Antibody variants against the accessory secretory protein Asp3

The target is Asp3, a bacterial accessory secretory protein; the sequence used may be one domain of it.

Target sequence: MLKNKTFKVTWNYISQTTFMYGSKVSFSNGEVTFINPLMPSGLPIHEWLMLKQFSKYKSAPSLPILRRGQHYKLHFDFDATPAGSVYFIIIFYNKNGTKLSTEIVKSNSITIQYPDEAYAYKIKMMNAASTSLIFRCLTITEMTHQYDLEYKSMRVTKIGDDHMEMI

The binder is an antibody Fv, made of a VH and a VL chain.

Starting design: VH: QVQLVESGGGLVQPGRSLRLSCAASGFTFKFIEMHWVRQVPGKGLEWVSGISGSGVSIVYADFVKGRFTIARDNAKNSLFLQMNSLRAEDTALYYCAKDMNEDESESFIFDVWGQGTTVTVSS VL: AIQMTQSPSSLSASVGDRVTITCRTSQTTSRFLNWYQQKPGKAPKLLIYDAKTLYSGVPSRFSGSGYGTDFTLTISSLQPEDFATYFCQQGGFPSPAFGQGTKVEIK

Structure prediction before any mutation:
Amino acid sequence: MLKNKTFKVTWNYISQTTFMYGSKVSFSNGEVTFINPLMPSGLPIHEWLMLKQFSKYKSAPSLPILRRGQHYKLHFDFDATPAGSVYFIIIFYNKNGTKLSTEIVKSNSITIQYPDEAYAYKIKMMNAASTSLIFRCLTITEMTHQYDLEYKSMRVTKIGDDHMEMI
Amino acid sequence: QVQLVESGGGLVQPGRSLRLSCAASGFTFKFIEMHWVRQVPGKGLEWVSGISGSGVSIVYADFVKGRFTIARDNAKNSLFLQMNSLRAEDTALYYCAKDMNEDESESFIFDVWGQGTTVTVSS
Amino acid sequence: AIQMTQSPSSLSASVGDRVTITCRTSQTTSRFLNWYQQKPGKAPKLLIYDAKTLYSGVPSRFSGSGYGTDFTLTISSLQPEDFATYFCQQGGFPSPAFGQGTKVEIK
Repeated sequence: MLKNKTFKVTWNYISQTTFMYGSKVSFSNGEVTFINPLMPSGLPIHEWLMLKQFSKYKSAPSLPILRRGQHYKLHFDFDATPAGSVYFIIIFYNKNGTKLSTEIVKSNSITIQYPDEAYAYKIKMMNAASTSLIFRCLTITEMTHQYDLEYKSMRVTKIGDDHMEMI
Repeated sequence: QVQLVESGGGLVQPGRSLRLSCAASGFTFKFIEMHWVRQVPGKGLEWVSGISGSGVSIVYADFVKGRFTIARDNAKNSLFLQMNSLRAEDTALYYCAKDMNEDESESFIFDVWGQGTTVTVSS
Repeated sequence: AIQMTQSPSSLSASVGDRVTITCRTSQTTSRFLNWYQQKPGKAPKLLIYDAKTLYSGVPSRFSGSGYGTDFTLTISSLQPEDFATYFCQQGGFPSPAFGQGTKVEIK
């Protein structure tokens, strides 16, 4: 039985994707503290990119290459004040660089399938009226047989109530 | 060529259930976020629920309170709304709507709507 | 949930008039404010998205402005086909919300 592959993604530097207008940003003890209570909601605090398509790198690519068709659990390790004031968006892109689809992460984790048609992805950390944020890391874990079996079992055993019946 | 066709509406008694369907064509359904929006007679539009292309991200309006379940079948290009414990205030015309998936926007934008299916909850 | 307030709830106007409809959100939505037109018995049609971007096929007499909490839809010279109900819709996190609508009627 093989262990699932896990990637750790951190925020180690201020980049061109970091919102710096009136921001206080500090890097200490493996944590990033971001403070900007005047930052408008709906704007990205920071973005993680696969910098494959536009040649000149100002920094190393920040996101790992993932296998198309595989399932991944993403876990975001952060604290935002007030609760729920920071959220994440995962955006998938096709071979031509056009947006395929988006997933919004409302909690600290999500399990996704990397689309067969996707050649790149981006992750945005979004402001929703935060007064302070401590970000530690994002972990991306490749999921295999357990996810599919567990999901299938849940759909079979939960019939009735306020859920749709599988046909 | 993009088309959305709702079905499954009807007259039901309070406390009963109804399942709405939406058949989609003319676009790659599995990538596109889909929504239900209702219009109460004599009132405006109310967003009900949305579901991401993969089906993983789901959001409901506060008034749903666990009574409705949104689902999709990407193999059949179909969107569903299971409505349980129906109340008189759920009486409305129910629209299926697709998100525009605009490259330069992270917002909910409804560019194509169906013609709606009517749900009447009455004794 | 984000509350949406349109003003006015209805108005009467003549062909050729300049019409202005406002929409206020209870929380900032950045530029994520959309406008729809609905005629009786028809589904809504998208007019403007992200505050000011005109949807494909929409006449240039329609325009939008605003950012944050205060938004405006303007029809520069009202035409007979423009008598309809207009809705604003916030498209930002966490979920969409619609205004109550503004009915534009013949004077």

The site spans strands carrying Tyr87, Ile89, Leu100 to Ile104 and Lys124, along with neighboring loops that include Pro40 to Leu43, Lys99 and Lys106. Antibody residues are always marked VH or VL and numbered sequentially along each chain; unmarked residues are the target's. Every structure and binding change here is a computational prediction, not an observation. Each variant is made from the running best and compared with it, beginning with the starting design.

What does VH Glu106→Tyr do in CDR-H3?

Result: A large predicted loss. The glutamate lies against Ile89 and forms a salt bridge with Lys124, whereas the tyrosine variant cannot be placed reliably on the target. A bulky ring probably fits poorly here.

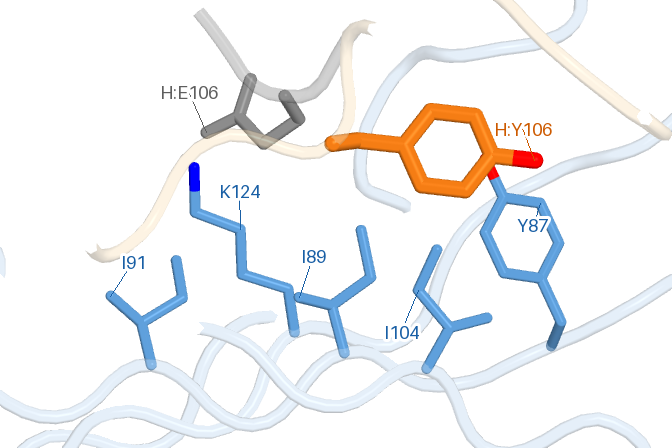
VH Glu106→Tyr, laid onto the earlier design's pose near Ile89 and Lys124, with the old side chain gray, the new one orange and target residues blue. Here and below, any dashes link polar atoms that lie close in one sampled model; the text counts only contacts that most of the models share.

What happens with VH Phe31→Gly in CDR-H1 and VH Asp103→Asn in CDR-H3?

Result: Computed binding goes down sharply. The phenylalanine covers Leu100, Ser101 and Glu117, and the aspartate hydrogen-bonds to the Lys99 backbone. The variant has no dependable binding geometry. Losing the whole ring is a plausible cause, though the two effects cannot be separated.

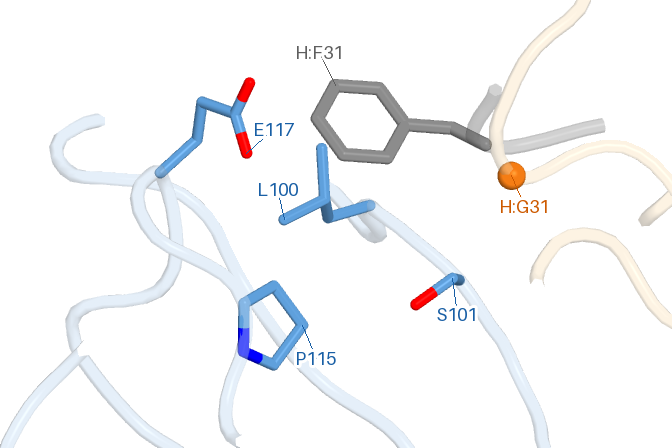
VH Phe31→Gly near Leu100, Ser101 and Glu117.

How do VH Phe31→Met, VH Asp103→Glu and VL Phe93→Asp fare together?

Result: They are strongly disfavored by the calculation, and the antibody's placement becomes uncertain. Both aromatic rings are gone, including the one in CDR-L3 that rests against Tyr87, Ile104 and Lys106. Aspartate is probably a poor substitute on that partly nonpolar surface.

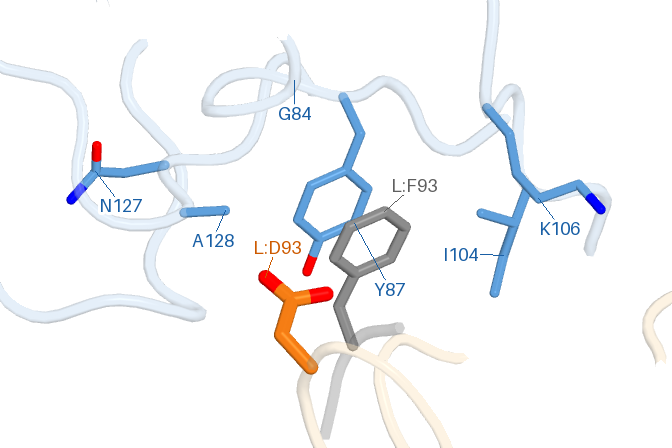
VL Phe93→Asp, laid onto the earlier design's pose near Tyr87, Ile104 and Lys106.

What about VH Val56→Leu in CDR-H2 with VL Phe93→Met?

Result: The pair is computed to be very unfavorable. The valine normally touches Ile110, and the phenylalanine meets Tyr87, Ile104 and Lys106. Both replacements are hydrophobic, yet no convincing complex emerges, which suggests that shape matters at one or both positions.

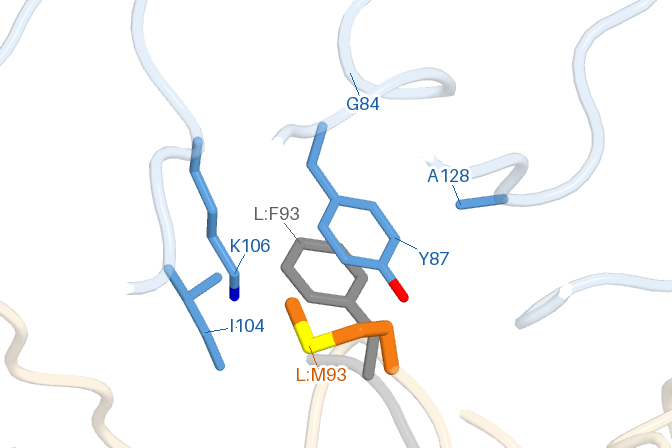
VL Phe93→Met near Tyr87, Ile104 and Lys106.

What follows from VH Asp103→Ser with VL Ser30→Asp in CDR-L1?

Result: A large predicted loss. The new serine bonds to Lys99 through its own backbone, and the new aspartate presses against Leu43, which its predecessor only grazes. The antibody moves, however. VH Glu102 and VH Ser105 lose their backbone bonds to Lys99, and VH Glu106 leaves Ile89 and approaches Glu47, where like charges may repel.

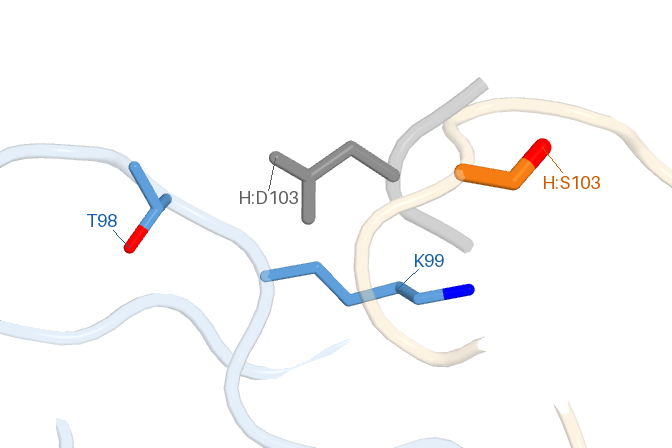
VH Asp103→Ser near Thr98 and Lys99.

How does CDR-H2 respond to VH Ser54→Asn and VH Ser57→Thr?

Result: Computed binding falls steeply. Both serines hydrogen-bond to Glu103, and VH Ser57 also bonds to the Ile104 backbone. The replacements can donate hydrogen bonds too, but the modelled complex is unreliable, perhaps because larger side chains crowd this polar cluster.

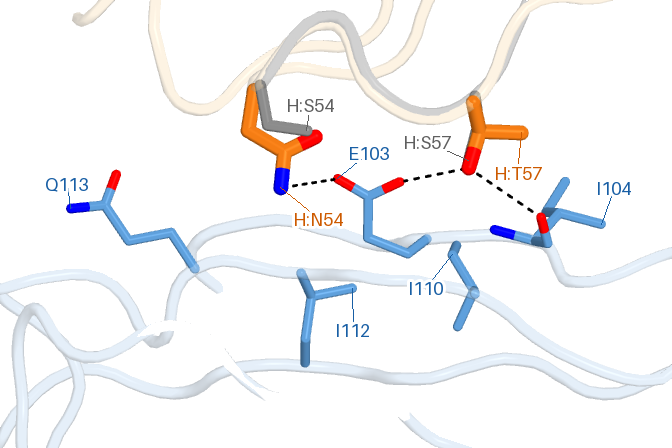
VH Ser54→Asn and VH Ser57→Thr near Glu103, Ile104 and Ile110.

What is the effect of VH Glu102→Thr in CDR-H3 with VL Thr29→Ile in CDR-L1?

Result: A predicted gain, and both changes enter the running best. The new threonine keeps the backbone bond to Lys99, while the isoleucine brushes Pro40 and Ser41 from a position that had no lasting contact. VH Asp103 trades its bond to the Lys99 backbone for one to the target's Tyr93 and lies along Lys99. VH Ser57 settles against Ile104, and VH Ser105 loses its bond to Lys99. The benefit may be indirect, and neither change can be credited alone.

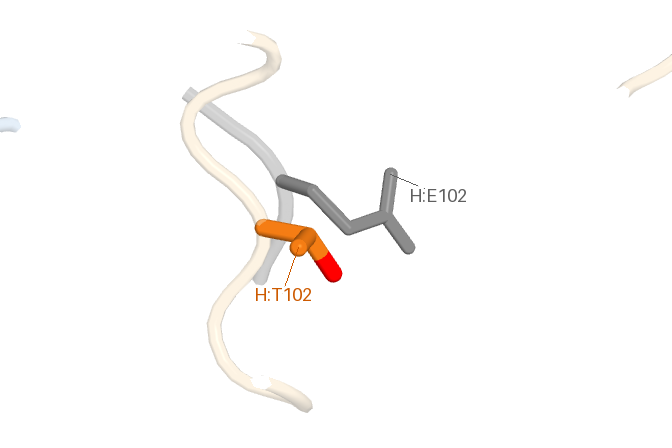
VH Glu102→Thr, with no target residue close enough to be drawn.

What does VH Glu106→Asp do?

Result: Computed binding goes up, and the change is carried forward. In the running best, the glutamate pairs with Lys124 and touches Met126. Aspartate, one carbon shorter, keeps the salt bridge while nestling against Ile89, Lys124 and Met126. It apparently offers the same charge with a closer fit.

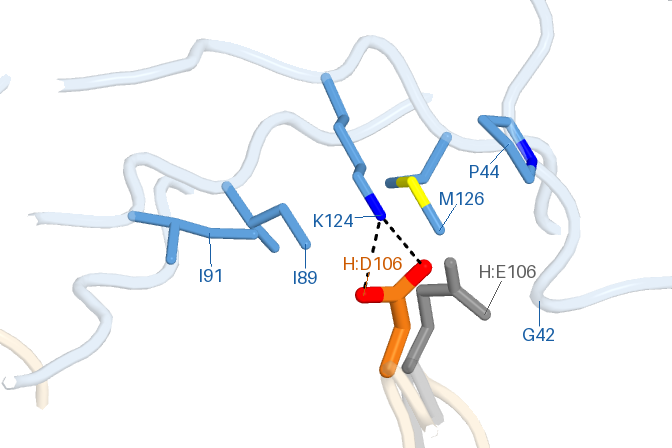
VH Glu106→Asp near Ile89, Lys124 and Met126.

How does VL Ser30→Lys fare?

Result: It is strongly disfavored by the calculation. Serine now sits against Pro40 and Leu43; lysine keeps only Leu43, and the antibody is displaced. VH Phe31 loses Ser101, and VH Asp103 leaves the target's Tyr93 for Thr98. A long, charged side chain seems ill-suited to this nonpolar spot.

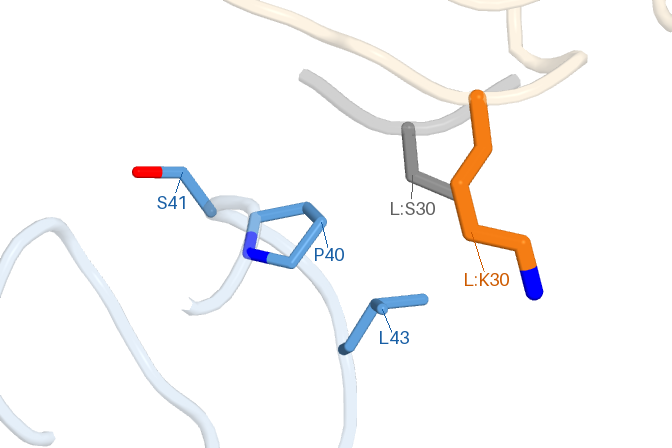
VL Ser30→Lys near Pro40, Ser41 and Leu43.

What happens with VH Phe31→Leu and VL Ser30→Leu?

Result: The combination is computed to be very unfavorable, and no trustworthy arrangement is found. Leucine may cover too little of Leu100, Ser101 and Glu117 in place of the ring, or take too much room beside Pro40 and Leu43 in place of the serine.

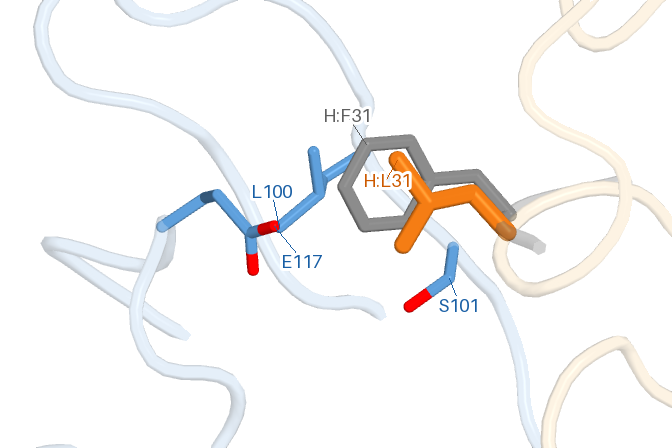
VH Phe31→Leu near Leu100, Ser101 and Glu117.

What about VH Phe31→Asp with VH Phe108→Tyr in CDR-H3?

Result: A predicted loss. The aspartate retains Leu100 but not Ser101 or Glu117, whose negative charge it shares. The tyrosine only skims Ile104, where phenylalanine sits firmly. VH Asp106 also loses Met126, and VH Asp103 switches from the target's Tyr93 to the Lys99 backbone. Reduced nonpolar contact at either changed position could be responsible.

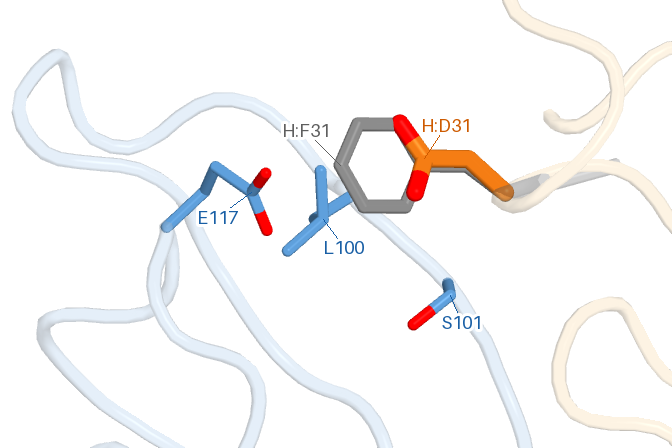
VH Phe31→Asp near Leu100, Ser101 and Glu117.

How does CDR-L1 respond to VL Ile29→Asn and VL Ser30→Asn?

Result: Computed binding is about the same, and the running best stands. Both positions lose Pro40, while VL Asn29 still grazes Ser41 and VL Asn30 keeps Leu43. Other contacts disappear, including the backbone bond from VL Thr28 to Ser41. The contacts do not explain why this costs so little.

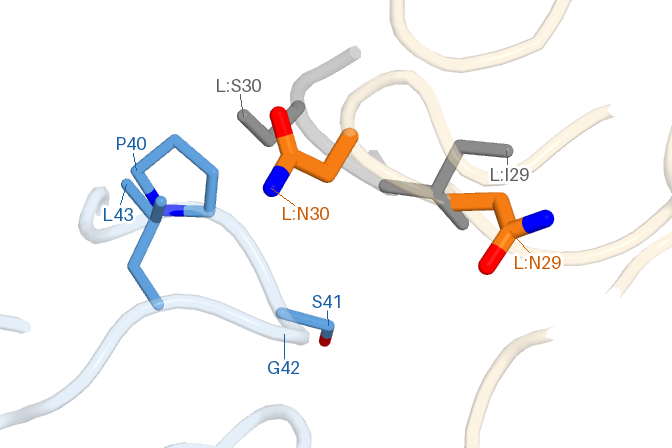
VL Ile29→Asn and VL Ser30→Asn near Pro40, Ser41 and Leu43.

What follows from VH Ser52→Asn in CDR-H2, VL Phe32→Asn in CDR-L1 and VL Phe93→Val?

Result: Computed binding drops a long way. VH Asn52 keeps the bond to Glu103 and adds one to the Thr102 backbone. VL Val93 gains a backbone bond to Tyr87 but loses Lys106, and VL Asn32 hardly reaches Gly42, where the ring covers Gly42 and Leu43. VH Asn101 also lets go of Lys99 and Leu100. The new hydrogen bonds apparently cannot offset the lost packing.

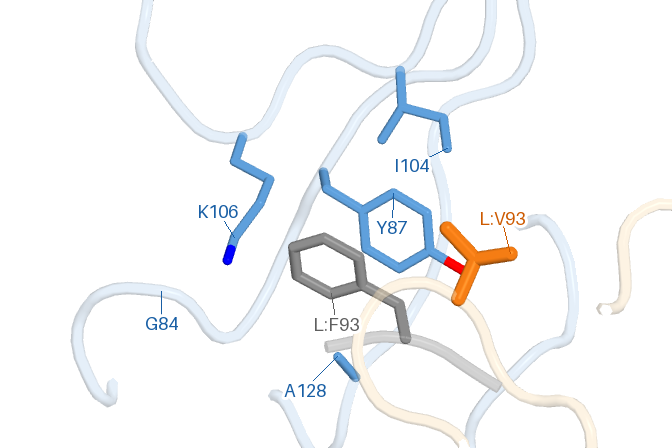
VL Phe93→Val near Tyr87, Ile104 and Lys106.

What is the effect of VH Asp103→Glu with VH Asp106→Asn?

Result: The calculation finds little difference, so neither is kept. The glutamate bonds to the Lys99 backbone instead of the target's Tyr93. The asparagine loses Ile89 and the salt bridge, but stays against Met126 and hydrogen-bonds to Lys124 and the Gly42 backbone. A compact neutral side chain may therefore substitute for the acid, at least in this pairing.

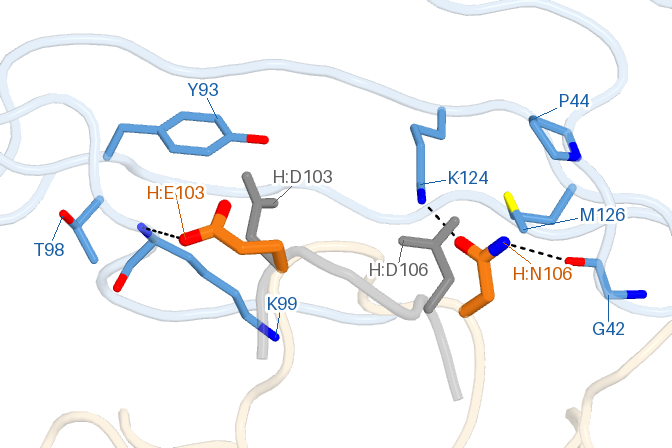
VH Asp103→Glu and VH Asp106→Asn near the target's Tyr93, Lys99, Lys124 and Met126.

How do VH Ser105→Thr in CDR-H3, VL Ser30→Ala and VL Phe93→Tyr fare together?

Result: They are favored by the calculation, and all three join the running best. The tyrosine leaves the phenylalanine's partners, Tyr87, Ile104 and Lys106, to lie against Ser41 and Ala128 and hydrogen-bond to Ser41. Next door, VL Gly92 gains a backbone bond to Gly42. The alanine keeps Pro40 and Leu43, while the threonine loses the serine's faint contact with Lys99. A firmer hold on the Ser41 loop is a likely explanation, though no single change is isolated.

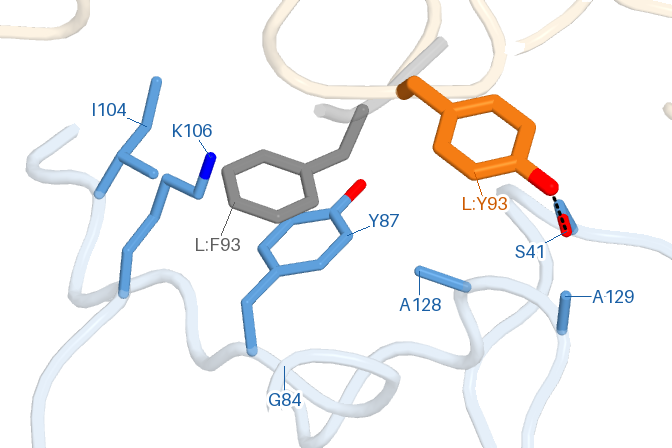
VL Phe93→Tyr near Ser41, Tyr87 and Ala128.

What happens with VH Phe31→Leu, VH Ser54→Ala and VL Pro94→Met in CDR-L3?

Result: A large predicted loss. Of the ring's partners, leucine keeps only Leu100. Alanine has no hydroxyl to bond with Glu103. Methionine holds Tyr87 and Lys106 but loses the proline's contact with Ile104, and VL Tyr93 swaps its bond to Ser41 for one to the Ala128 backbone. Any of these could contribute.

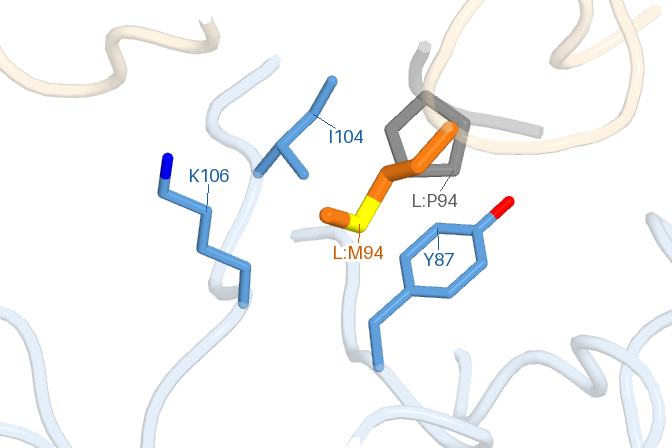
VL Pro94→Met near Tyr87, Ile104 and Lys106.

What about VH Ser52→Thr with VL Phe32→His?

Result: Computed binding is essentially unchanged, and the running best stays. Threonine preserves the bond to Glu103 and adds packing against Glu103 and Ile104. Histidine loses Leu43 but remains against Gly42 and bonds to its backbone. Keeping a hydroxyl at one position and a ring at the other may be enough.

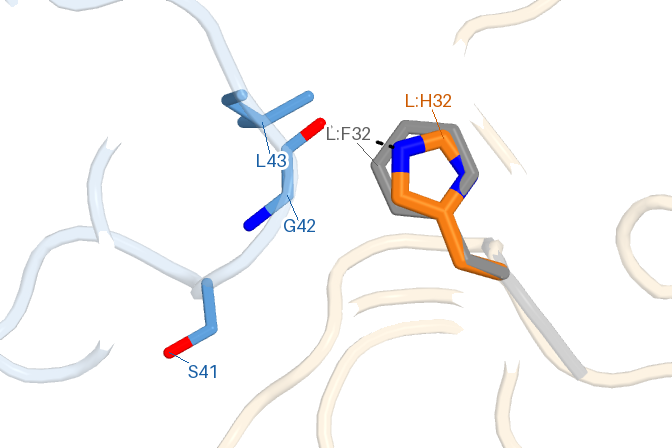
VL Phe32→His near Ser41, Gly42 and Leu43.

The overall best design carries VH Glu102→Thr, VH Ser105→Thr, VH Glu106→Asp, VL Thr29→Ile, VL Ser30→Ala and VL Phe93→Tyr. It shows a large predicted gain over the start, and its interface is modelled with confidence.

Final design: VH: QVQLVESGGGLVQPGRSLRLSCAASGFTFKFIEMHWVRQVPGKGLEWVSGISGSGVSIVYADFVKGRFTIARDNAKNSLFLQMNSLRAEDTALYYCAKDMNTDETDSFIFDVWGQGTTVTVSS VL: AIQMTQSPSSLSASVGDRVTITCRTSQTIARFLNWYQQKPGKAPKLLIYDAKTLYSGVPSRFSGSGYGTDFTLTISSLQPEDFATYFCQQGGYPSPAFGQGTKVEIK

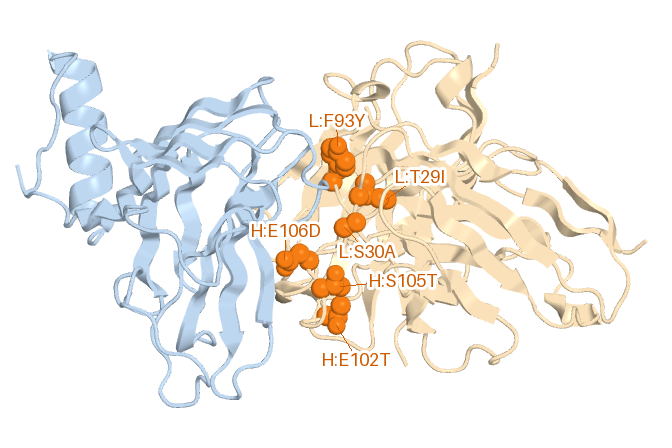
The whole final complex, with the target pale blue, the binder pale orange and side chains that differ from the start as orange spheres.

On the VH side, the predictions favor a compact polar residue at position 106 facing Lys124, with aspartate the best supported. They favor small hydroxyl side chains at VH 52, 54 and 57 around Glu103, and phenylalanine at VH 31 over Leu100, Ser101 and Glu117. VH Lys30 pairs with Glu117, VH Val56 meets Ile110, and VH Asn101 and VH Asp103 lie along Lys99. Ile104 is covered by VH Phe108 and VL Pro94.

On the VL side, the predictions favor a small residue at position 30 beside Pro40 and Leu43, a ring at VL 32 against Gly42, and an aromatic residue at VL 93, where tyrosine can bond to Ser41.

The clearest things to avoid, each tested alone, are tyrosine at VH 106 and lysine at VL 30. Every variant that removes the ring at VH 31 or VL 93, or replaces the serine at VH 54 or 57, is also computed to be unfavorable, although that evidence comes only from combined changes.